# Editing a minibinder against an Aerococcus DUF1599 protein

The target was a DUF1599 domain-containing protein from Aerococcus, possibly a single domain of it.

Target sequence: MDRNMQFRSITDEMANLYDRKNSDYGNSFDRSIDQFGLVASAVRLGDKYNRFSQLINANQQVKDESIRDTLIDLANYAVMTILWLDEKGEVVNEESYRL

Starting binder, 94 residues: NEEEEERRKAQIAMLEDLAEFYESIDEFIENIDPDNEEAVKLAEAMIKLYKLGVKMLAESVEEDPDPDEEIDEQVPELFEDEAKLQEKFAEKLQ

Every structure and binding outcome described here came from computational prediction, and none was measured experimentally.

## Round 1: Phe21→Tyr

In the starting design, which served as the first reference, the binder's Phe21 lay on helix 1 against the target's Val43, Gly46 and Asp47. Giving the ring a hydroxyl brought a predicted loss. The variant could not be placed reliably on the target. The ring probably fitted closely over Gly46, leaving little room or solvent for an added polar group.

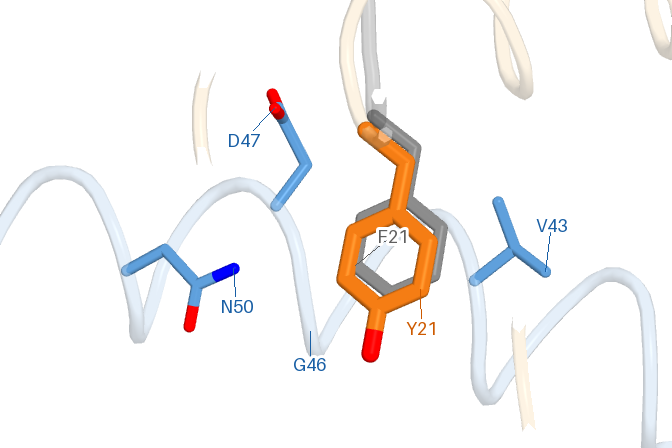
Phe21→Tyr beside the target's Val43, Gly46, Asp47 and Asn50, with the old side chain gray, the new one orange and target residues blue. These views use one predicted model apiece and draw its polar contacts as dashes; the text counts only contacts that most of the models share.

## Round 2: Ser24→Thr

The binder's Ser24, on helix 1, hydrogen-bonded to the target's Asp47 and Asn50. With threonine there, predicted binding was about the same. Both bonds survived and a backbone hydrogen bond to the target's Gln54 appeared. The hydroxyl seemed to be the useful part, with the extra methyl merely tolerated.

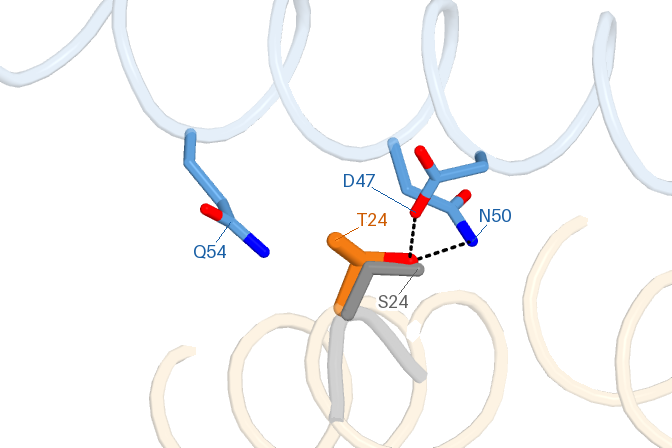
Ser24→Thr with the target's Asp47, Asn50 and Gln54.

## Round 3: Ala13→Gly

This edit removed the methyl of Ala13, which rested on the target's Ser28 from helix 1. The prediction hardly moved. Glycine only grazed the target's Ser32, and the salt bridge from the binder's Glu6 to the target's Arg31 disappeared. Apparently neither the methyl nor that bridge had contributed much.

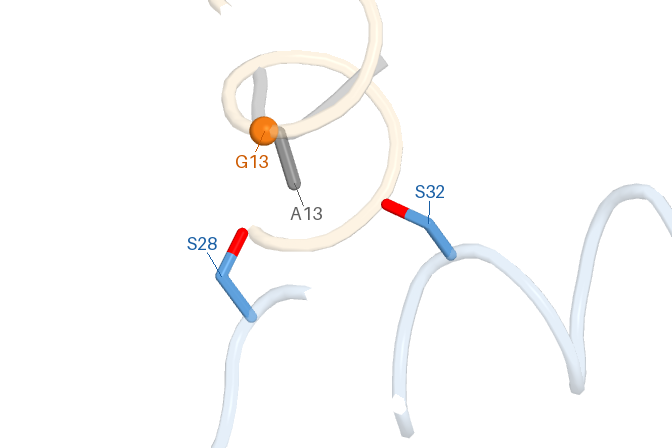
Ala13→Gly near the target's Ser28 and Ser32.

## Round 4: Glu27→Ile

Farther along helix 1, Glu27 leaned on the target's Gln54 and hydrogen-bonded to it. Isoleucine gave neither a predicted gain nor a loss. It kept the contact but could not make the bond, which suggested that this bond, near the edge of the interface, was worth little more than one to water.

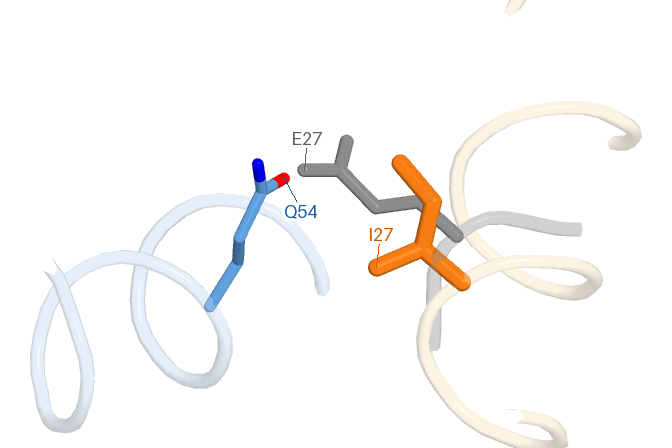
Glu27→Ile next to the target's Gln54.

## Round 5: Met14→Val

Met14 reached from helix 1 to the target's Phe36 and Ala40. The valine variant was a far poorer predicted binder, and its position on the target became uncertain. Valine is hydrophobic but short, so it probably left a gap over this nonpolar patch. Its branching close to the backbone also suits a helix less well.

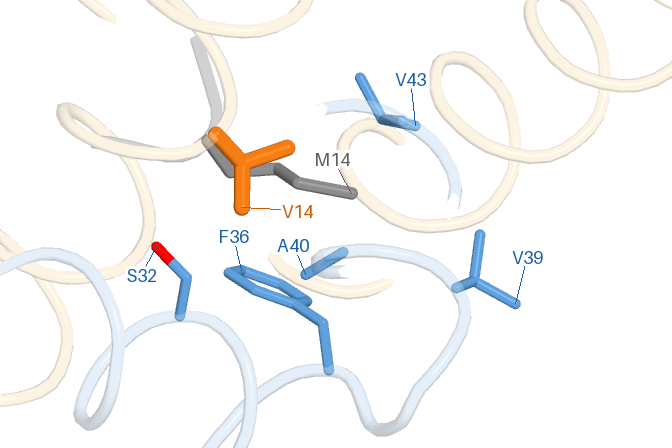
Met14→Val among the target's Ser32, Phe36, Val39, Ala40 and Val43.

## Round 6: Leu49→Phe

On helix 2, Leu49 nestled against the target's Ala42 and Val43. Exchanging it for phenylalanine led to a predicted loss, with no dependable binding geometry. Since both residues are hydrophobic, shape was the likely problem: a broad, rigid ring may not have fitted where leucine did.

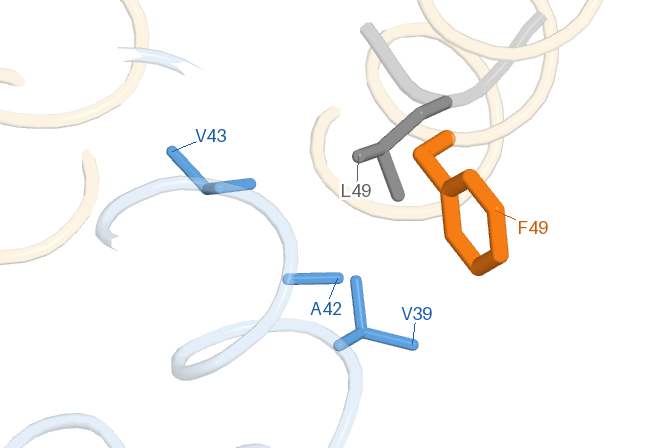
Leu49→Phe facing the target's Val39, Ala42 and Val43.

## Round 7: Ala10→Phe

The small Ala10 of helix 1 sat against the target's Arg31 and Gln35. Phenylalanine here caused a large predicted loss. No trustworthy arrangement of the complex emerged. The helix presumably passed so close to the target at this point that a ring would have pushed the two apart.

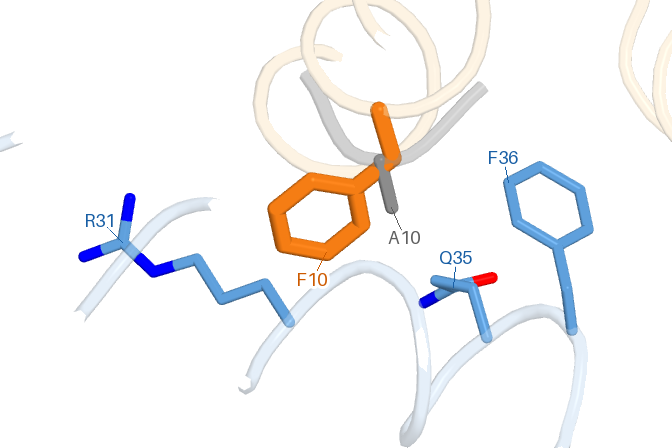
Ala10→Phe with the target's Arg31, Gln35 and Phe36.

## Round 8: Leu18→His

Leu18, on helix 1, touched the target's Val43, as did the binder's Phe21 and Leu49. Histidine made the design a much poorer predicted binder, one that could not be docked with any certainty. The edit probably buried polar ring nitrogens in a hydrophobic cluster that offered them no hydrogen-bond partners.

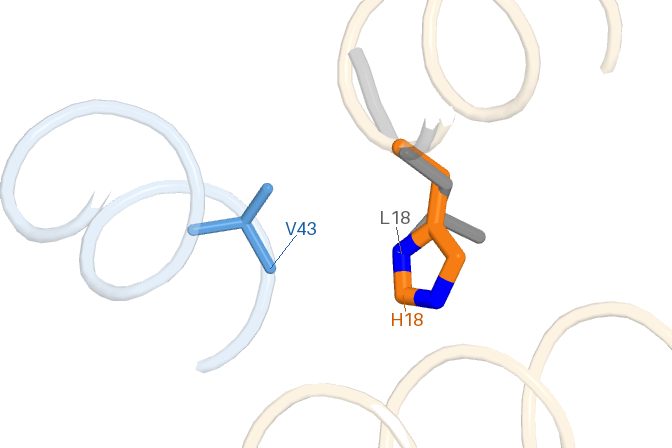
Leu18→His near the target's Val43, with the variant laid onto the earlier design's pose.

## Round 9: Gly53→Leu

The binder's Gly53, on helix 2, made only glancing contact with the target's Val39. Adding a leucine side chain produced a large predicted loss and left the binding mode unresolved. What looked like an empty spot was probably clearance, needed for helix 2 to lie close to the target or to helix 1.

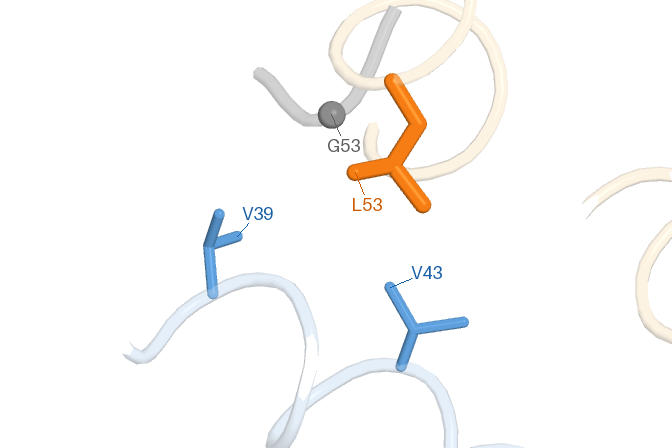
Gly53→Leu opposite the target's Val39 and Val43.

## Round 10: Met46→Ser

The binder's Met46 extended from helix 2 over the target's Gly46 and Asn50. The serine variant was a better predicted binder and became the reference. Ser46 hydrogen-bonded to Asn50, while the binder's Ser24 no longer pressed against that residue. A small hydroxyl-bearing side chain likely suited the asparagine amide better than a long nonpolar one.

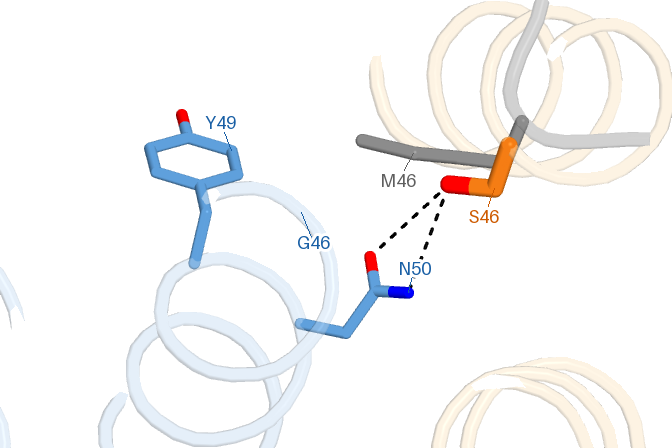
Met46→Ser on the binder, with the target's Gly46, Tyr49 and Asn50.

## Round 11: Glu6→Trp

Near the start of helix 1, Glu6 formed a salt bridge with the target's Arg31. Tryptophan left predicted binding level with the new reference. The indole lay against the target's Arg31 and Asp34. Either that contact made up for the bridge or, as round 3 had hinted, the bridge mattered little.

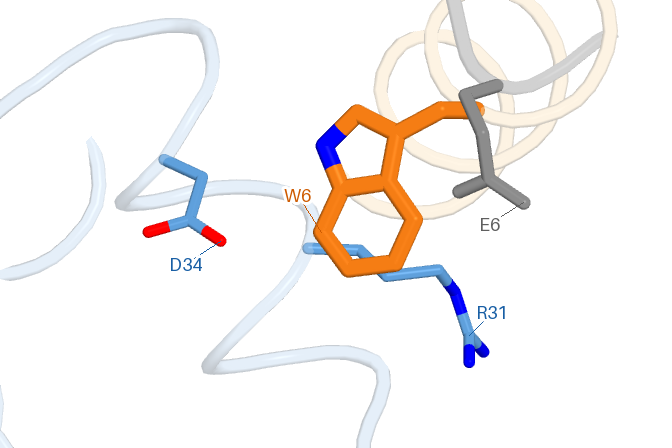
Glu6→Trp beside the target's Arg31 and Asp34.

## Round 12: Phe21→Gln

Phe21, whose ring covered the target's Val43, Gly46 and Asp47, was this time changed to glutamine. A large predicted loss followed, and the complex had no well-defined arrangement. Together with the tyrosine result, this suggested that the site needed a wholly nonpolar ring. Tyrosine added polarity, whereas glutamine added polarity and also gave up the ring.

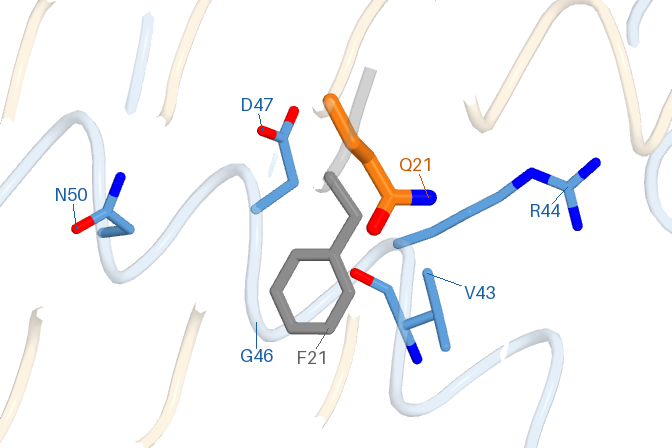
Phe21→Gln with the target's Val43, Arg44, Gly46, Asp47 and Asn50.

## Round 13: Ser46→Gly

The reference's Ser46 hydrogen-bonded to the target's Asn50. Trimming it to glycine gave a poorer predicted binder. The position no longer held any lasting contact with the target. Serine's advantage over methionine therefore seemed to involve its hydroxyl as well as its size, although glycine may also have loosened helix 2.

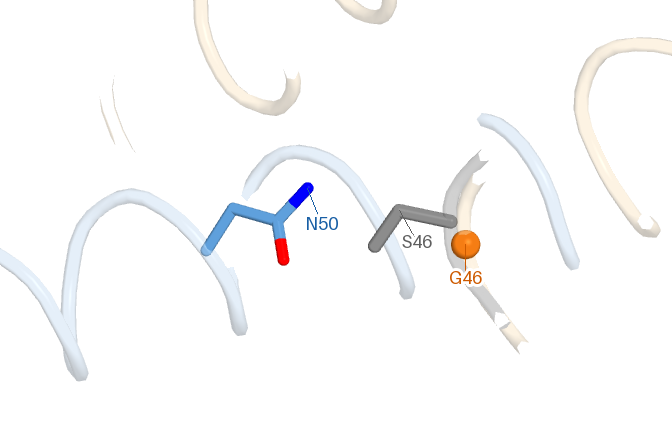
Ser46→Gly near the target's Asn50.

## Round 14: Leu57→His

In the reference, Leu57 on helix 2 lay against the target's Phe36. The change to histidine was a predicted loss. His57 only brushed Phe36, and a new salt bridge from the binder's Glu20 to the target's Arg44 did not compensate. Nonpolar cover for Phe36 was probably worth more than the extra charge pair.

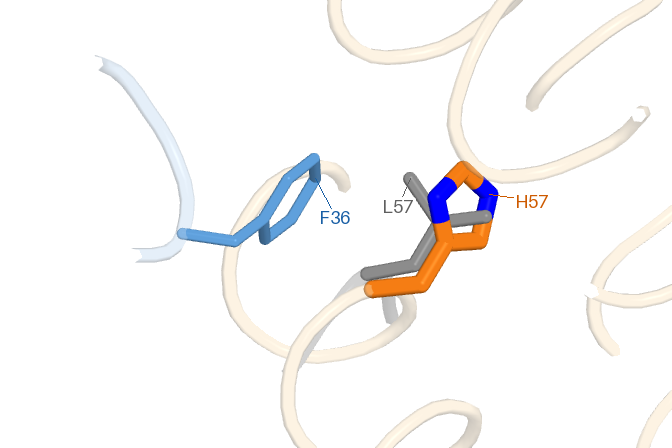
Leu57→His next to the target's Phe36.

## Round 15: Ala13→Thr

In the current reference, Ala13 was only just within reach of the target's Ser28 and Ser32. Threonine brought a predicted gain, and this design became the reference. Thr13 settled against both serines, and the binder's Glu20 gained a salt bridge to the target's Arg51. Alanine and glycine had probably both left this space underfilled, though the distant bridge may have shared in the gain.

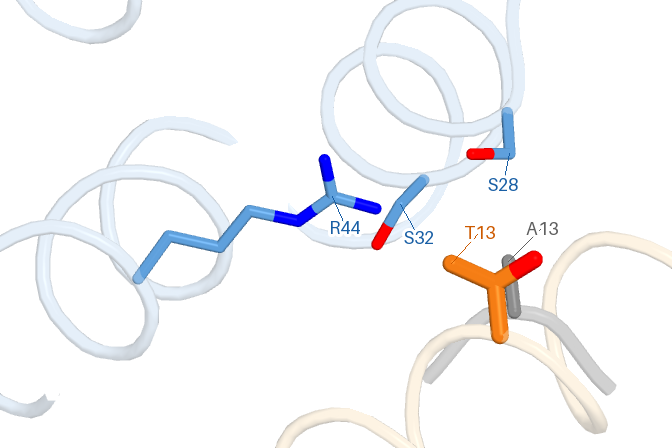
Ala13→Thr with the target's Ser28, Ser32 and Arg44.

## Round 16: Met14→Phe

Met14, still against the target's Phe36 and Ala40, was now replaced with phenylalanine. Predicted binding was essentially unchanged, so methionine stayed. The ring kept both contacts and also reached the target's Val43. Set beside the valine result, this implied that the position needed a hydrophobic side chain with enough reach, and that methionine already had it.

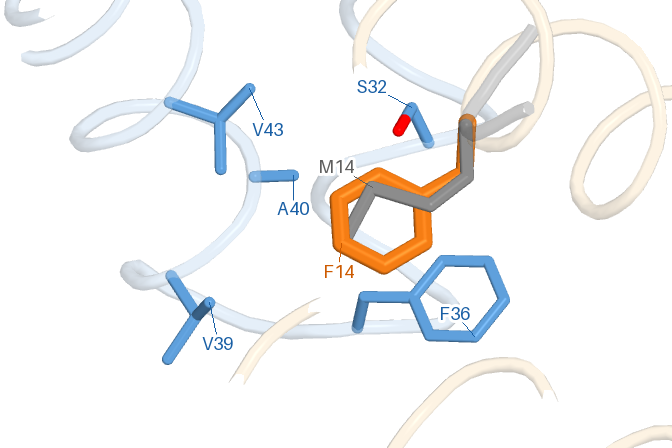
Met14→Phe among the target's Ser32, Phe36, Val39, Ala40 and Val43.

## Round 17: Met56→Leu

Met56 on helix 2 spanned the target's Phe36 and Val39. The leucine variant was neither a better nor a poorer predicted binder. It held on to Val39 but lost Phe36, perhaps at little cost because other binder residues, including Met14, also lay against that ring.

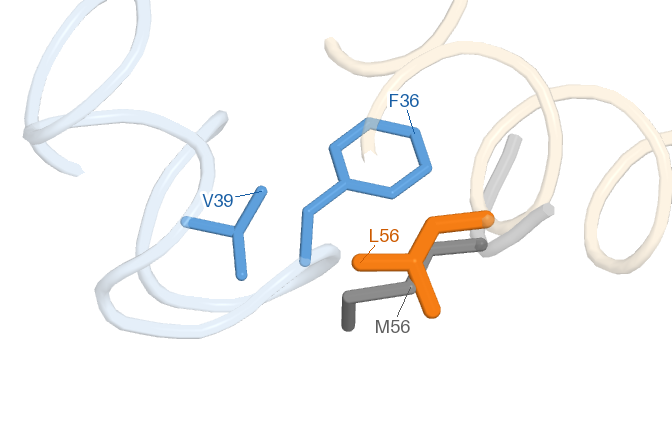
Met56→Leu facing the target's Phe36 and Val39.

## Round 18: Leu42→Gln

The binder's Leu42, early in helix 2, rested on the target's Tyr49. With glutamine the design was a better predicted binder, and it took over as the reference. Gln42 kept the contact with Tyr49 and added hydrogen bonds to the target's Asn50 and Ser53. Its methylenes apparently stood in for leucine, while its amide satisfied polar neighbours that leucine could not.

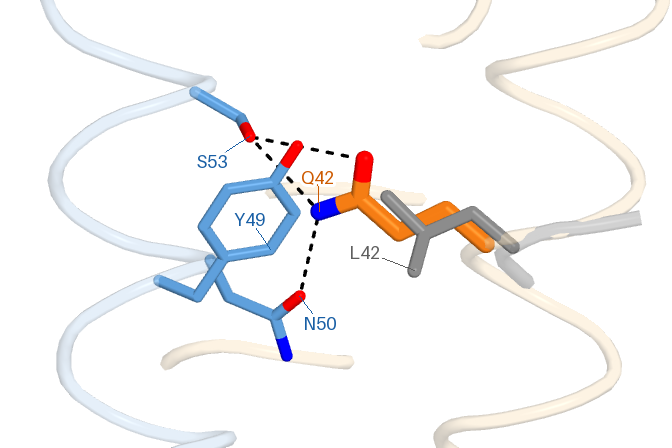
Leu42→Gln with the target's Tyr49, Asn50 and Ser53.

## Round 19: Glu3→Ala

Glu3, at the binder's N-terminal end, had no persistent contact with the target. Alanine made no real difference to the prediction, and the reference stood. The new residue did not engage the target either, as expected for a position outside the interface.

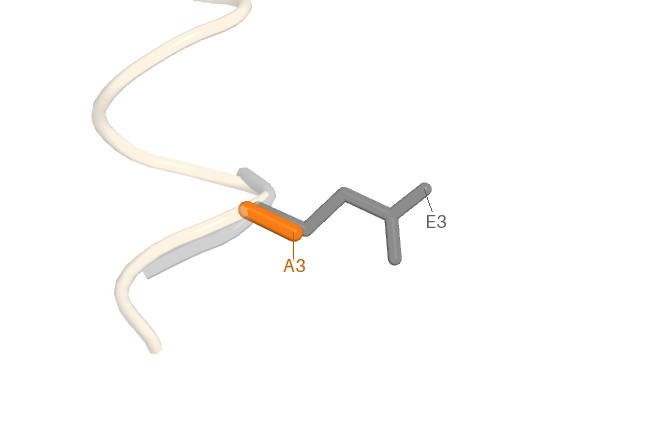
Glu3→Ala, with no target residue close enough to be drawn.

## The final design

The best design overall was the one from round 18, carrying Met46→Ser, Ala13→Thr and Leu42→Gln. It was a far better predicted binder than the start, and its interface was modelled with confidence.

Final binder: NEEEEERRKAQITMLEDLAEFYESIDEFIENIDPDNEEAVKQAEASIKLYKLGVKMLAESVEEDPDPDEEIDEQVPELFEDEAKLQEKFAEKLQ

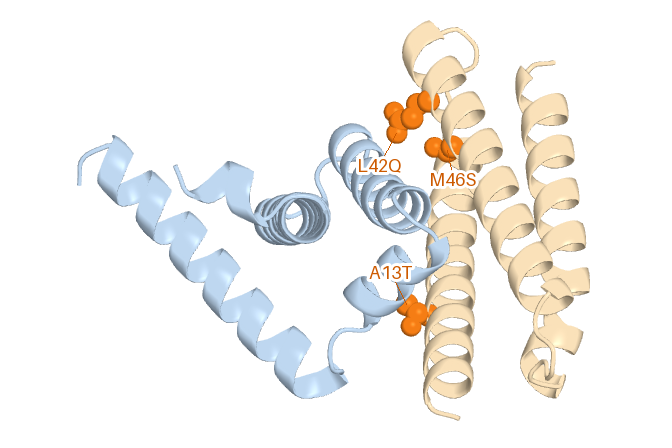
The whole final complex, with the target pale blue, the binder pale orange and the side chains that differ from the start as orange spheres.

## What this target wants from a binder

The predictions favored a closely fitted hydrophobic centre over the target's Phe36, Val39, Ala40, Ala42, Val43 and Gly46. On the binder, that meant a long or aromatic nonpolar residue at 14, phenylalanine at 21, leucine at 18, 49 and 57, and methionine or leucine at 56. Ala10 and Gly53 were best left small.

Around that centre, the predictions favored modest, uncharged polar side chains. The binder's Ser46 and Gln42 both hydrogen-bonded to the target's Asn50, and Gln42 also reached its Ser53. Thr13 filled the space by the target's Ser28 and Ser32, and either serine or threonine served at binder position 24, beside the target's Asp47. The binder's Asp17 and Glu20 paired with the target's Arg44 and Arg51 in the final model, but neither was edited, so their worth remained untested. Binder positions 3, 6 and 27 tolerated the replacements tried.

The changes to avoid, according to the predictions, were polar groups at binder positions 18, 21 and 57, added bulk at 10, 49 and 53, a short branched residue at 14, and loss of the serine side chain at 46.